Interviewer: The target is a thiol-disulfide isomerase/thioredoxin from Pseudomonadota, with this sequence: MPLHRRTLIASTAALAATATLGWLATRRTPAPETRFTLLDGGTLDTAALHGRVTLVNFWATTCVTCVGEMPQMIQTYRTYRDRGLELLAVAMAYDPPEQVRRFVQTRQLPFLVGLDGSGEAARRWGDVQATPTTYLLDRQGRIDQRYVGAPDFAQLHTRIDTLLAA

The binder is a nanobody, numbered sequentially along its chain, and it starts as: EVQLVESGGGVVQPGGSLRLSCAASGFTISTSYMYWYRQAAGIERELIARIGRGGLAIYVDSVKGRFTISRDNSENTMYLQMNSLRAEDTGLYYCAKSLNDTFYPTSLIWGQGTLVTVSS

The two are predicted to dock like this:
């Protein structure tokens, strides 16, 4: 057999293996299909977020860590919102809606705020009990990262940059 | 000076369609949080749709699937496409801009409104 045929077969196999490994490395679990109730009325389906890198943050106004990280969440959103990032902060079922509304107004939160009055969103998203819990979704609505407690914002920004470049 | 001018209102039969326009001046629509409200006779204005800086549109349930908010950044104009119109959609339609750079404004700048009448 000529050397060219062995080289072509080996090159084709290497390209196929590389493509397969790339495909396996990029597979992520889709976020649960969810219809979020928003603070001022209306709903947002997870499908509507496709095309955007998304942070879904489960929080409460009574959560000290959540409140303490809020300035950095606001800064993250403002840094990336015009580059394809969306942020949805989902208030836990036990957080009174009027208290959430006052917090949003007082702190001038610029991103979307949801209410999980039934607890269904927290349950569907891996039974969220600890706050804050933050999911980073890629443009296809798949989970890239899950942060329990305040994230390392430098690492989070690196992941956001990576997902926005993809 | 910030101004919003609505147009495109009119009289249509139930099941009909209208497209409303909101021409903006004095600011850039693509970097603003923008809203459509409507007001039926004898009641307060109600929010029906909003669009964020990234183009994400959000609707109240009563119009979801029938109305579509969009914008043309080159014309600095926001639109509301209204399909499958019903008698309860009759009212004065306003566009609005947030002053406080948020989905949840405490202060809004309003247009003058455009009248939509759905009657047979």
């Amino acid at each position: 057999m000529p050397l060219h045929r062995r080289t072509l077969i080996a090159s084709t196999a290497a390209l196929a293996a590389t493509a397969t490994l790339g495909w396996l490395a990029t597979r992520r679990t889709p976020a649960p299909e969810t219809r979020f109730t928003l603070l001022d009325g209306g709903t947002l389906d997870t499908a509507a977020l496709h095309g955007r890198v998304t942070l879904v943050n489960f929080w409460a106004t009574t959560c000290v860590t959540c409140v303490g990280e809020m300035p950095q969440m606001i800064q993250t959103y403002r840094t990336y919102r015009d580059r394809g990032l969306e942020l949805l902060a989902v208030a836990m079922a036990y957080d009174p809606p009027e208290q959430v509304r006052r917090f949003v107004q007082t702190r001038q939160l610029p991103f979307l705020v949801g209410l999980d009055g039934s607890g269904e969103a927290a349950r569907r998203w891996g039974d969220v009990q600890a706050t804050p819990t933050t999911y980073l979704l890629d443009r296809q609505g798949r989970i890239d990262q899950r942060y329990v407690g305040a994230p390392d914002f430098a690492q989070l920004h690196t992941r956001i940059d990576t997902l926005l470049a993809a | 000076e910030v101004q919003l001018v609505e147009s495109g209102g009119g009289v249509v039969q139930p099941g009909g369609s209208l497209r409303l326009s909101c021409a903006a001046s004095g600011f850039t629509i693509s970097t603003s949080y923008m809203y459509w409200y409507r007001q039926a006779a004898g009641i307060e204005r109600e929010l029906i749709a909003r669009i964020g800086r990234g183009g994400l549109a959000i609707y109240v349930d009563s119009v979801k699937g029938r109305f579509t908010i969009s914008r043309d950044n080159s014309e600095n104009t926001m639109y509301l496409q209204m399909n499958s119109l019903r008698a309860e959609d009759t009212g004065l339609y306003y566009c609005a801009k947030s002053l406080n750079d948020t989905f949840y404004p405490t202060s809004l700048i309003w247009g003058q409104g455009t009248l939509v009448t759905v009657s047979s």

Where do they meet?

Designer: The binder's CDR2 lies against target Leu38, Leu44, Ala48 and Leu112, a hydrophobic patch bordered by charged residues. CDR3 reaches the target's stretch from Val104 to Val113, while CDR1 and the framework add polar contacts. All structures and binding effects here are computed, not measured in a laboratory.

Interviewer: What happens with p.Ile58Asp and p.Tyr104Phe in the binder?

Designer: Predicted affinity falls sharply. Binder Ile58 originally rests on target Leu38 and Leu112, and binder Tyr104 hydrogen-bonds to the backbone of target Val113. The mutant cannot be placed reliably on the target. A charge beside leucines is plausibly costly, but losing the tyrosine hydroxyl may also matter.

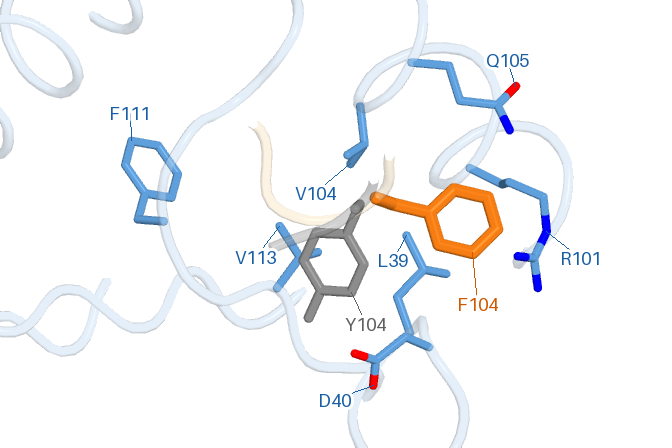
The change p.Tyr104Phe, with the old side chain gray, the new one orange, and target residues including Leu39, Asp40 and Val113 blue. Here and below, any dashes link polar atoms that lie close in one sampled model; the description keeps to bonds found in a majority of the models.

Interviewer: And p.Gly55Asp with p.Leu56Glu?

Designer: The pair is predicted to be highly deleterious. Binder Gly55 only grazes target Arg52, whereas binder Leu56 nestles among target Leu44, Ala48, Arg52 and Glu86. No dependable binding mode emerges. Two new carboxylates probably suit this partly hydrophobic surface poorly, especially near Glu86.

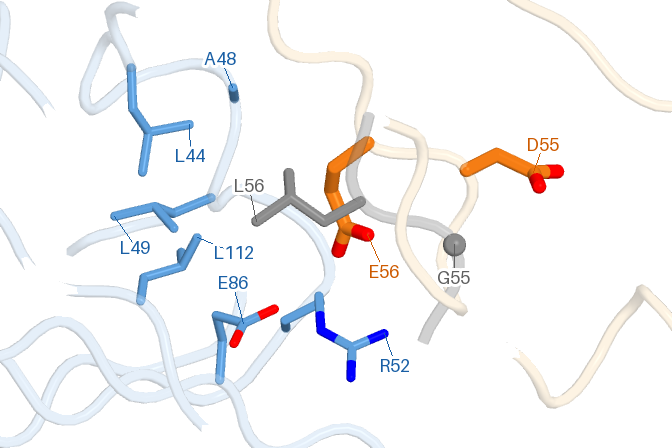
The changes p.Leu56Glu and p.Gly55Asp with target Leu44, Arg52 and Glu86.

Interviewer: How about p.Leu56Phe with p.Thr106Ala?

Designer: Predicted binding is reduced. The phenylalanine keeps target Leu44 and Ala48 but trades Arg52 and Glu86 for Leu49 and Leu112. Alanine gives up the threonine's contact with target Gln105, and binder Lys64 loses its salt bridge to target Asp45. Either change could be responsible.

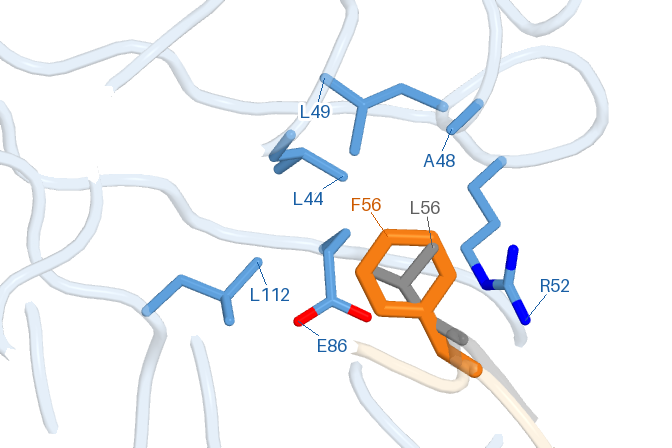
The change p.Leu56Phe with target Leu44, Ala48, Leu49 and Leu112.

Interviewer: What do p.Arg50Lys and p.Leu56Asp do?

Designer: The modelled interface deteriorates severely, leaving no trustworthy arrangement to inspect. In the starting design, binder Arg50 forms a salt bridge with target Asp40. Lysine keeps the charge but has less reach and different hydrogen-bonding geometry, while aspartate removes the leucine's hydrophobic bulk. Both may contribute.

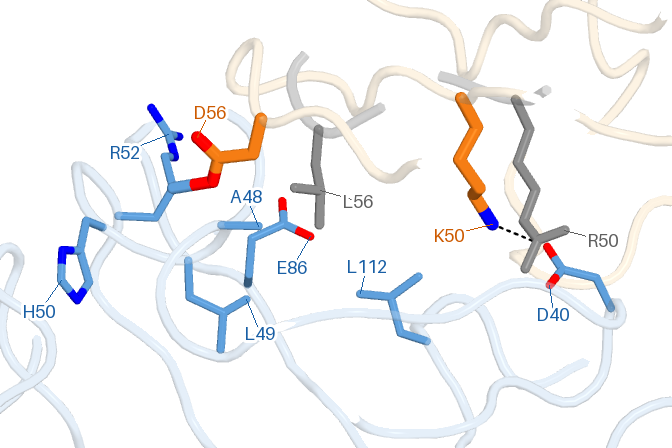
The changes p.Leu56Asp and p.Arg50Lys with target Asp40, Ala48, Arg52 and Glu86.

Interviewer: What about p.Leu56Phe with p.Thr102Leu?

Designer: Together they are predicted to be very harmful. The ring contacts only target Leu44 and Leu112. At binder position 102, a hydrogen bond to the backbone of target Leu109 gives way to packing against Gln108 and Pro110. Binder Tyr33 and Gly54 also lose their hydrogen bonds to target Arg81 and Arg52, respectively, suggesting a wider shift in fit.

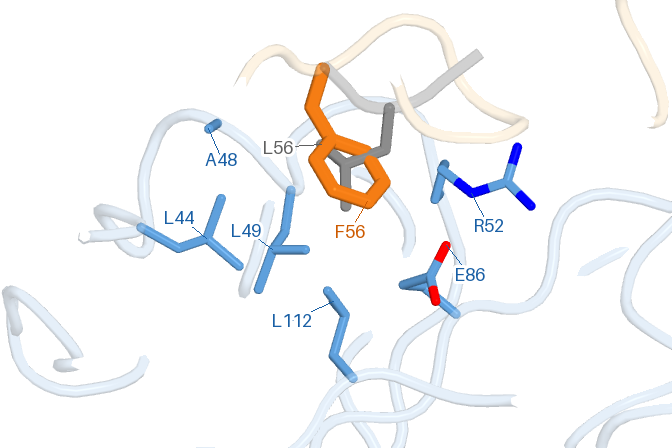
The change p.Leu56Phe with target Leu44, Arg52 and Leu112.

Interviewer: And p.Arg50Ile with p.Ile58Tyr?

Designer: Predicted affinity falls steeply. Isoleucine cannot replace the arginine's salt bridge and hardly reaches target Asp40. The tyrosine, despite its size, leaves target Leu38 and Leu112 and merely brushes Leu44. A charge pair and hydrophobic packing vanish together, which likely explains the result.

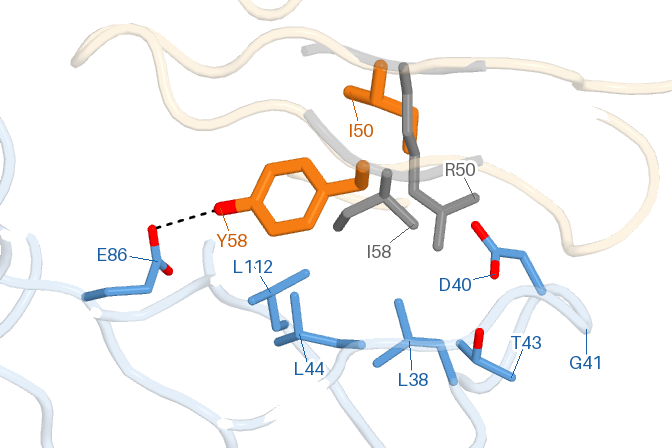
The changes p.Ile58Tyr and p.Arg50Ile with target Leu38, Asp40, Leu44 and Leu112.

Interviewer: How does the mutant with p.Leu56Tyr and p.Tyr104Val fare?

Designer: Its predicted binding is greatly reduced. Binder Tyr56 gains a hydrogen bond to target Glu86 but leaves Leu44, Ala48 and Arg52. The original binder Tyr104 spans target Leu39, Asp40, Val104, Leu112 and Val113; the smaller valine reaches only target Val104 and Gln105, with no hydrogen bond. New contacts elsewhere apparently cannot compensate.

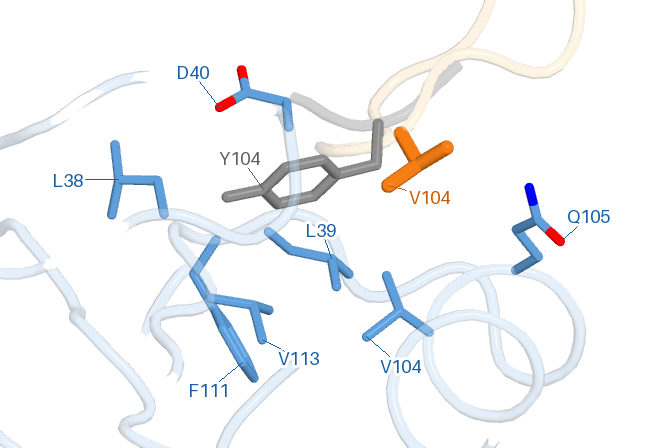
The change p.Tyr104Val with target Leu39, Val104, Gln105 and Val113.

Interviewer: What comes of p.Gly55Trp with p.Thr102Val?

Designer: The modelled interface deteriorates. Tryptophan finds no lasting partner on the target. Valine resembles threonine in shape and sits against target Gln108, Leu109 and Pro110, but the hydrogen bond to the Leu109 backbone is gone. The cost could lie there or in replacing glycine, which permits turns that other residues resist.

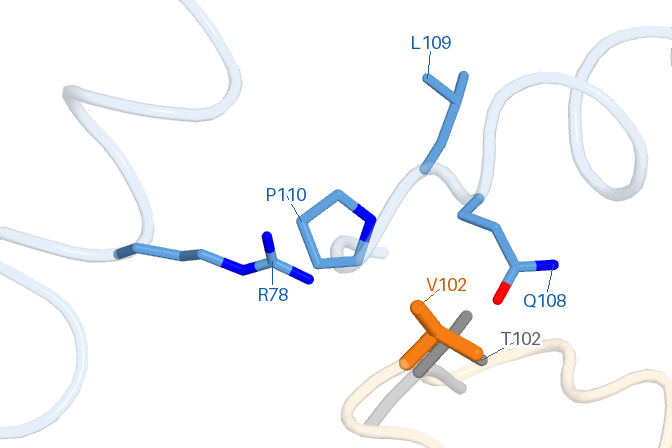
The change p.Thr102Val with target Gln108, Leu109 and Pro110.

Interviewer: And p.Arg53Tyr with p.Gly54Gln?

Designer: These are predicted to be neutral, so the starting sequence remains the best design so far. Tyrosine lies against target Arg81 and Asp82, removing both the arginine's salt bridge to Asp82 and its like-charge encounter with Arg81. Glutamine preserves the backbone hydrogen bond to target Arg52, bonds to the Asp82 backbone and touches Gly84. Gains and losses may cancel.

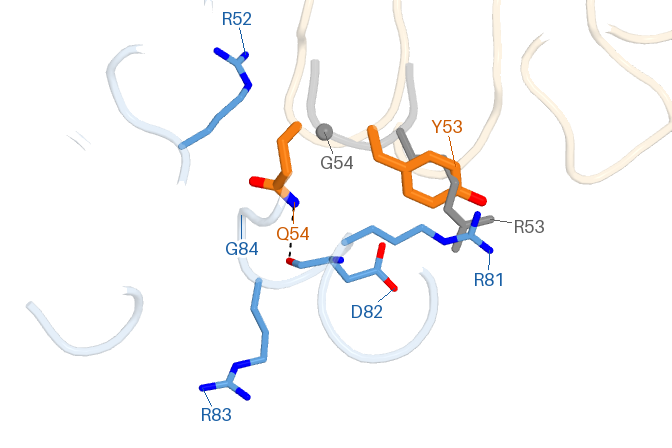
The changes p.Arg53Tyr and p.Gly54Gln with target Arg52, Arg81, Asp82 and Gly84.

Interviewer: What about p.Leu56Phe with p.Ile58Leu?

Designer: Predicted affinity falls. The ring meets target Leu44, Leu49 and Arg52 but misses Ala48 and Glu86. Binder Leu58 only skims target Leu38, Leu44 and Leu112, and binder Lys64 again loses its salt bridge. Isoleucine's branching may fit better, though the accompanying phenylalanine prevents a firm conclusion.

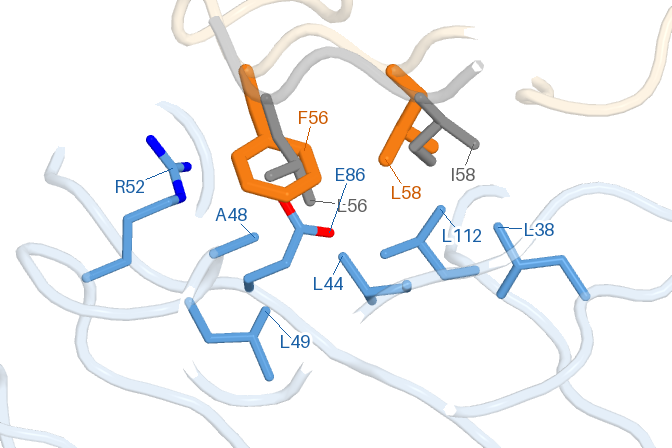
The changes p.Leu56Phe and p.Ile58Leu with target Leu38, Leu44, Leu49 and Leu112.

Interviewer: What happens with p.Leu56Ile and p.Phe103Gln?

Designer: Predicted binding is improved, and both changes enter the best design so far. Glutamine retains the phenylalanine's contacts with target Phe111 and Leu112 and adds a hydrogen bond to the Pro110 backbone. Isoleucine keeps only target Arg52 and Glu86, and binder Asn100 loses its hydrogen bond to target Gln108. An amide satisfying a backbone carbonyl is an attractive explanation, but neither change is seen alone.

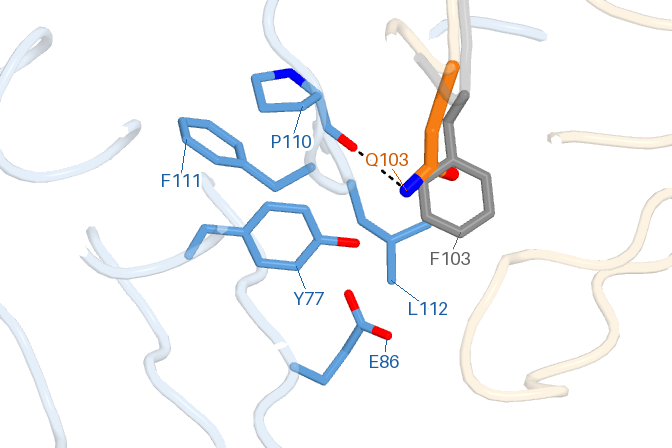
The change p.Phe103Gln with target Pro110, Phe111 and Leu112.

Interviewer: From there, what do p.Arg53Asp and p.Gln103Trp do?

Designer: They are predicted to be strongly deleterious. Aspartate pairs with target Arg81, replacing the arginine's bridge to Asp82. Tryptophan stays against target Phe111 and Leu112, hydrogen-bonds to Tyr77 and Glu86, and bonds backbone to backbone with Pro110. Binder Tyr33 loses its own bond to Pro110, and packing around target Asp40 thins. Still, the new contacts look reasonable and do not readily explain so large a drop.

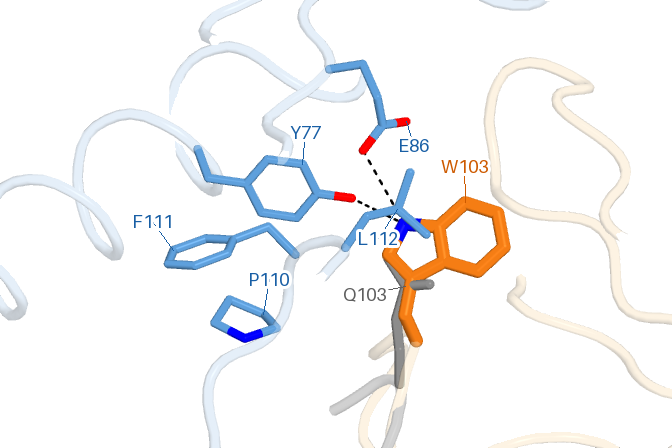
The change p.Gln103Trp with target Tyr77, Glu86, Pro110 and Phe111.

Interviewer: And p.Ile56Leu with p.Thr102Leu?

Designer: The modelled interface improves, making this the best design so far. Restored binder Leu56 regains target Leu44 and Ala48. Binder Leu102 gives up the bond to the target's Leu109 backbone and lies against Gln108 and Pro110, whose ring offers a nonpolar surface. Binder Asp61 gains a salt bridge to target Arg35, while binder Tyr33 switches its hydrogen bonding from target Arg81 and Pro110 to Tyr77. Leu102 fares badly alongside binder Phe56 and Phe103, so its company seems to matter.

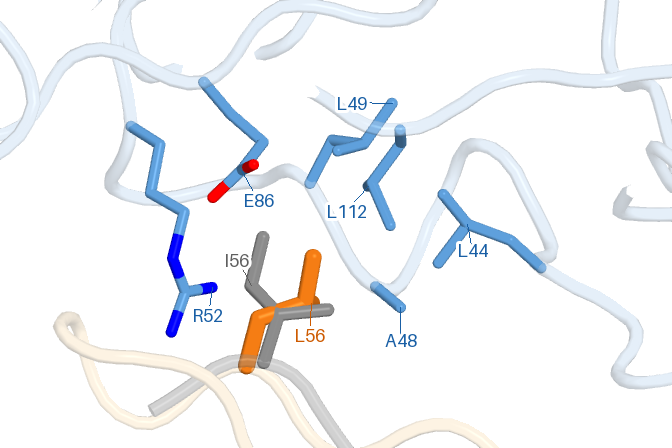
The change p.Ile56Leu with target Leu44, Ala48, Arg52 and Glu86.

Interviewer: How about p.Ile58Leu with p.Tyr104Lys?

Designer: Predicted affinity falls a long way. At binder position 58, contacts with target Leu38, Gly42 and Leu112 are exchanged for Leu44 alone. Lysine makes only glancing contact with target Asp40 and Val104, losing the tyrosine's broad packing and its bond to Val113. The salt bridge to target Arg35 also goes. A nearby aspartate evidently does not guarantee lysine a partner.

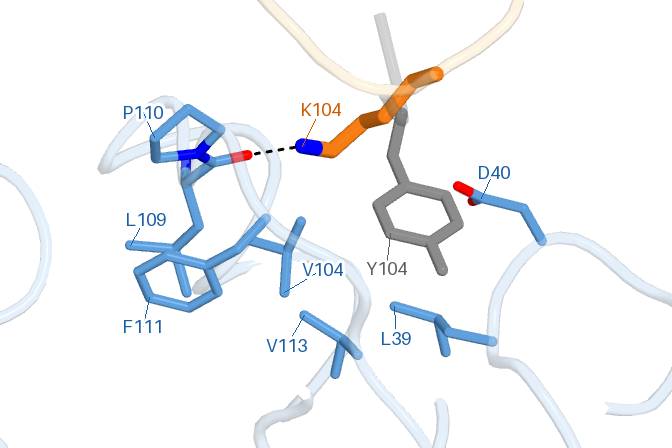
The change p.Tyr104Lys with target Leu39, Asp40, Val104 and Val113.

Interviewer: What about p.Ala57Thr with p.Leu99Pro?

Designer: Predicted affinity rises, and both are carried forward. Neither position contacts the target consistently, before or after. Elsewhere, binder Lys64 settles against target Thr43, and binder Asp101 against target Arg81. Proline and threonine both restrict backbone shape, so they may help position the loops, but direct contacts do not explain the gain.

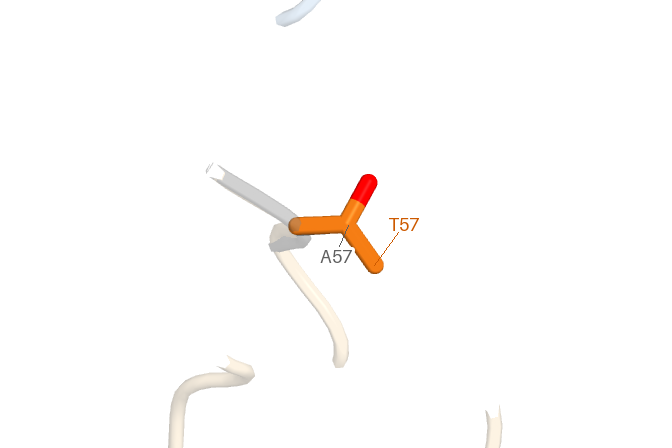
The change p.Ala57Thr, with no target residue near enough to draw.

Interviewer: And p.Pro99Leu with p.Ser107Gly?

Designer: That pair is predicted to be harmful. These positions also lack steady target partners in either form, yet binder Gln103 loses its bond to the target's Pro110 backbone, and binder Thr106 parts from target Gln105. Removing proline and adding glycine could each loosen CDR3.

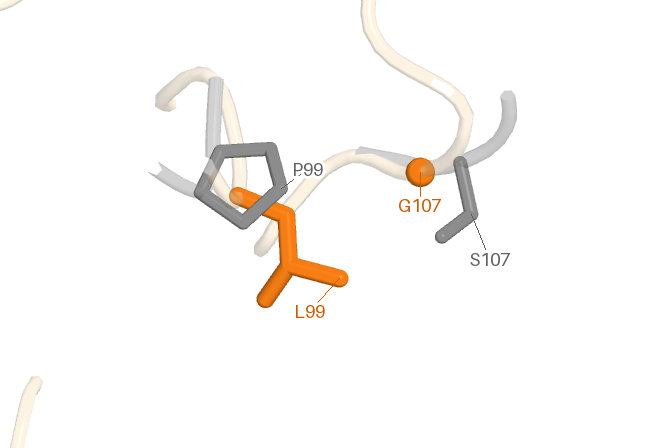
The changes p.Pro99Leu and p.Ser107Gly, with no target residue near enough to draw.

Interviewer: Which design is best overall?

Designer: The one carrying p.Ala57Thr, p.Leu99Pro, p.Thr102Leu and p.Phe103Gln. Its predicted binding is greatly improved over the start, and its interface is modelled with confidence. Its sequence is: EVQLVESGGGVVQPGGSLRLSCAASGFTISTSYMYWYRQAAGIERELIARIGRGGLTIYVDSVKGRFTISRDNSENTMYLQMNSLRAEDTGLYYCAKSPNDLQYPTSLIWGQGTLVTVSS

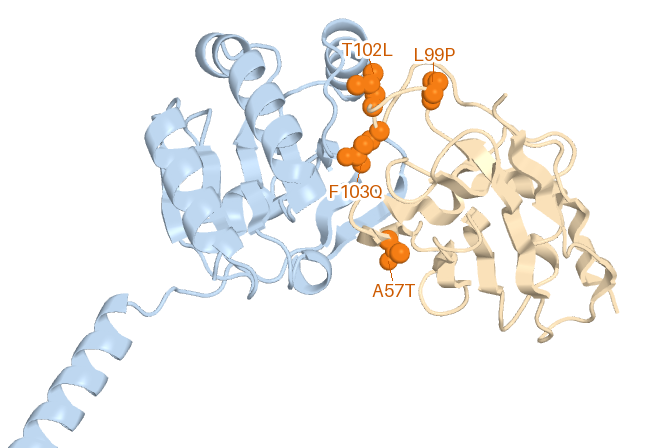
The whole final complex, with the target pale blue, the binder pale orange and side chains that differ from the start as orange spheres.

Interviewer: So what does this target want from a binder?

Designer: The changes come in pairs, so individual preferences are inferences. In CDR2, the predictions favor aliphatic side chains on the target's leucine-rich patch: leucine, or possibly isoleucine, at binder position 56 and isoleucine at 58. They also favor keeping binder Arg50 opposite target Asp40. Around that patch, binder Asp61, Lys64 and Asp101 pair with target Arg35, Asp45 and the Arg78/Arg81 pair, respectively.

In CDR3, they favor binder Tyr104 for broad packing plus a hydrogen bond, Gln103 for polar contacts with target Tyr77 and the Pro110 backbone, and Leu102 against that proline's ring. Binder Thr57 and Pro99 may give indirect support, while positions 53 and 54 show some tolerance.

The combinations to avoid put acids or aromatic rings at binder position 56, replace Arg50, Ile58 or Tyr104, couple Asp53 with Trp103, or risk loosening CDR3.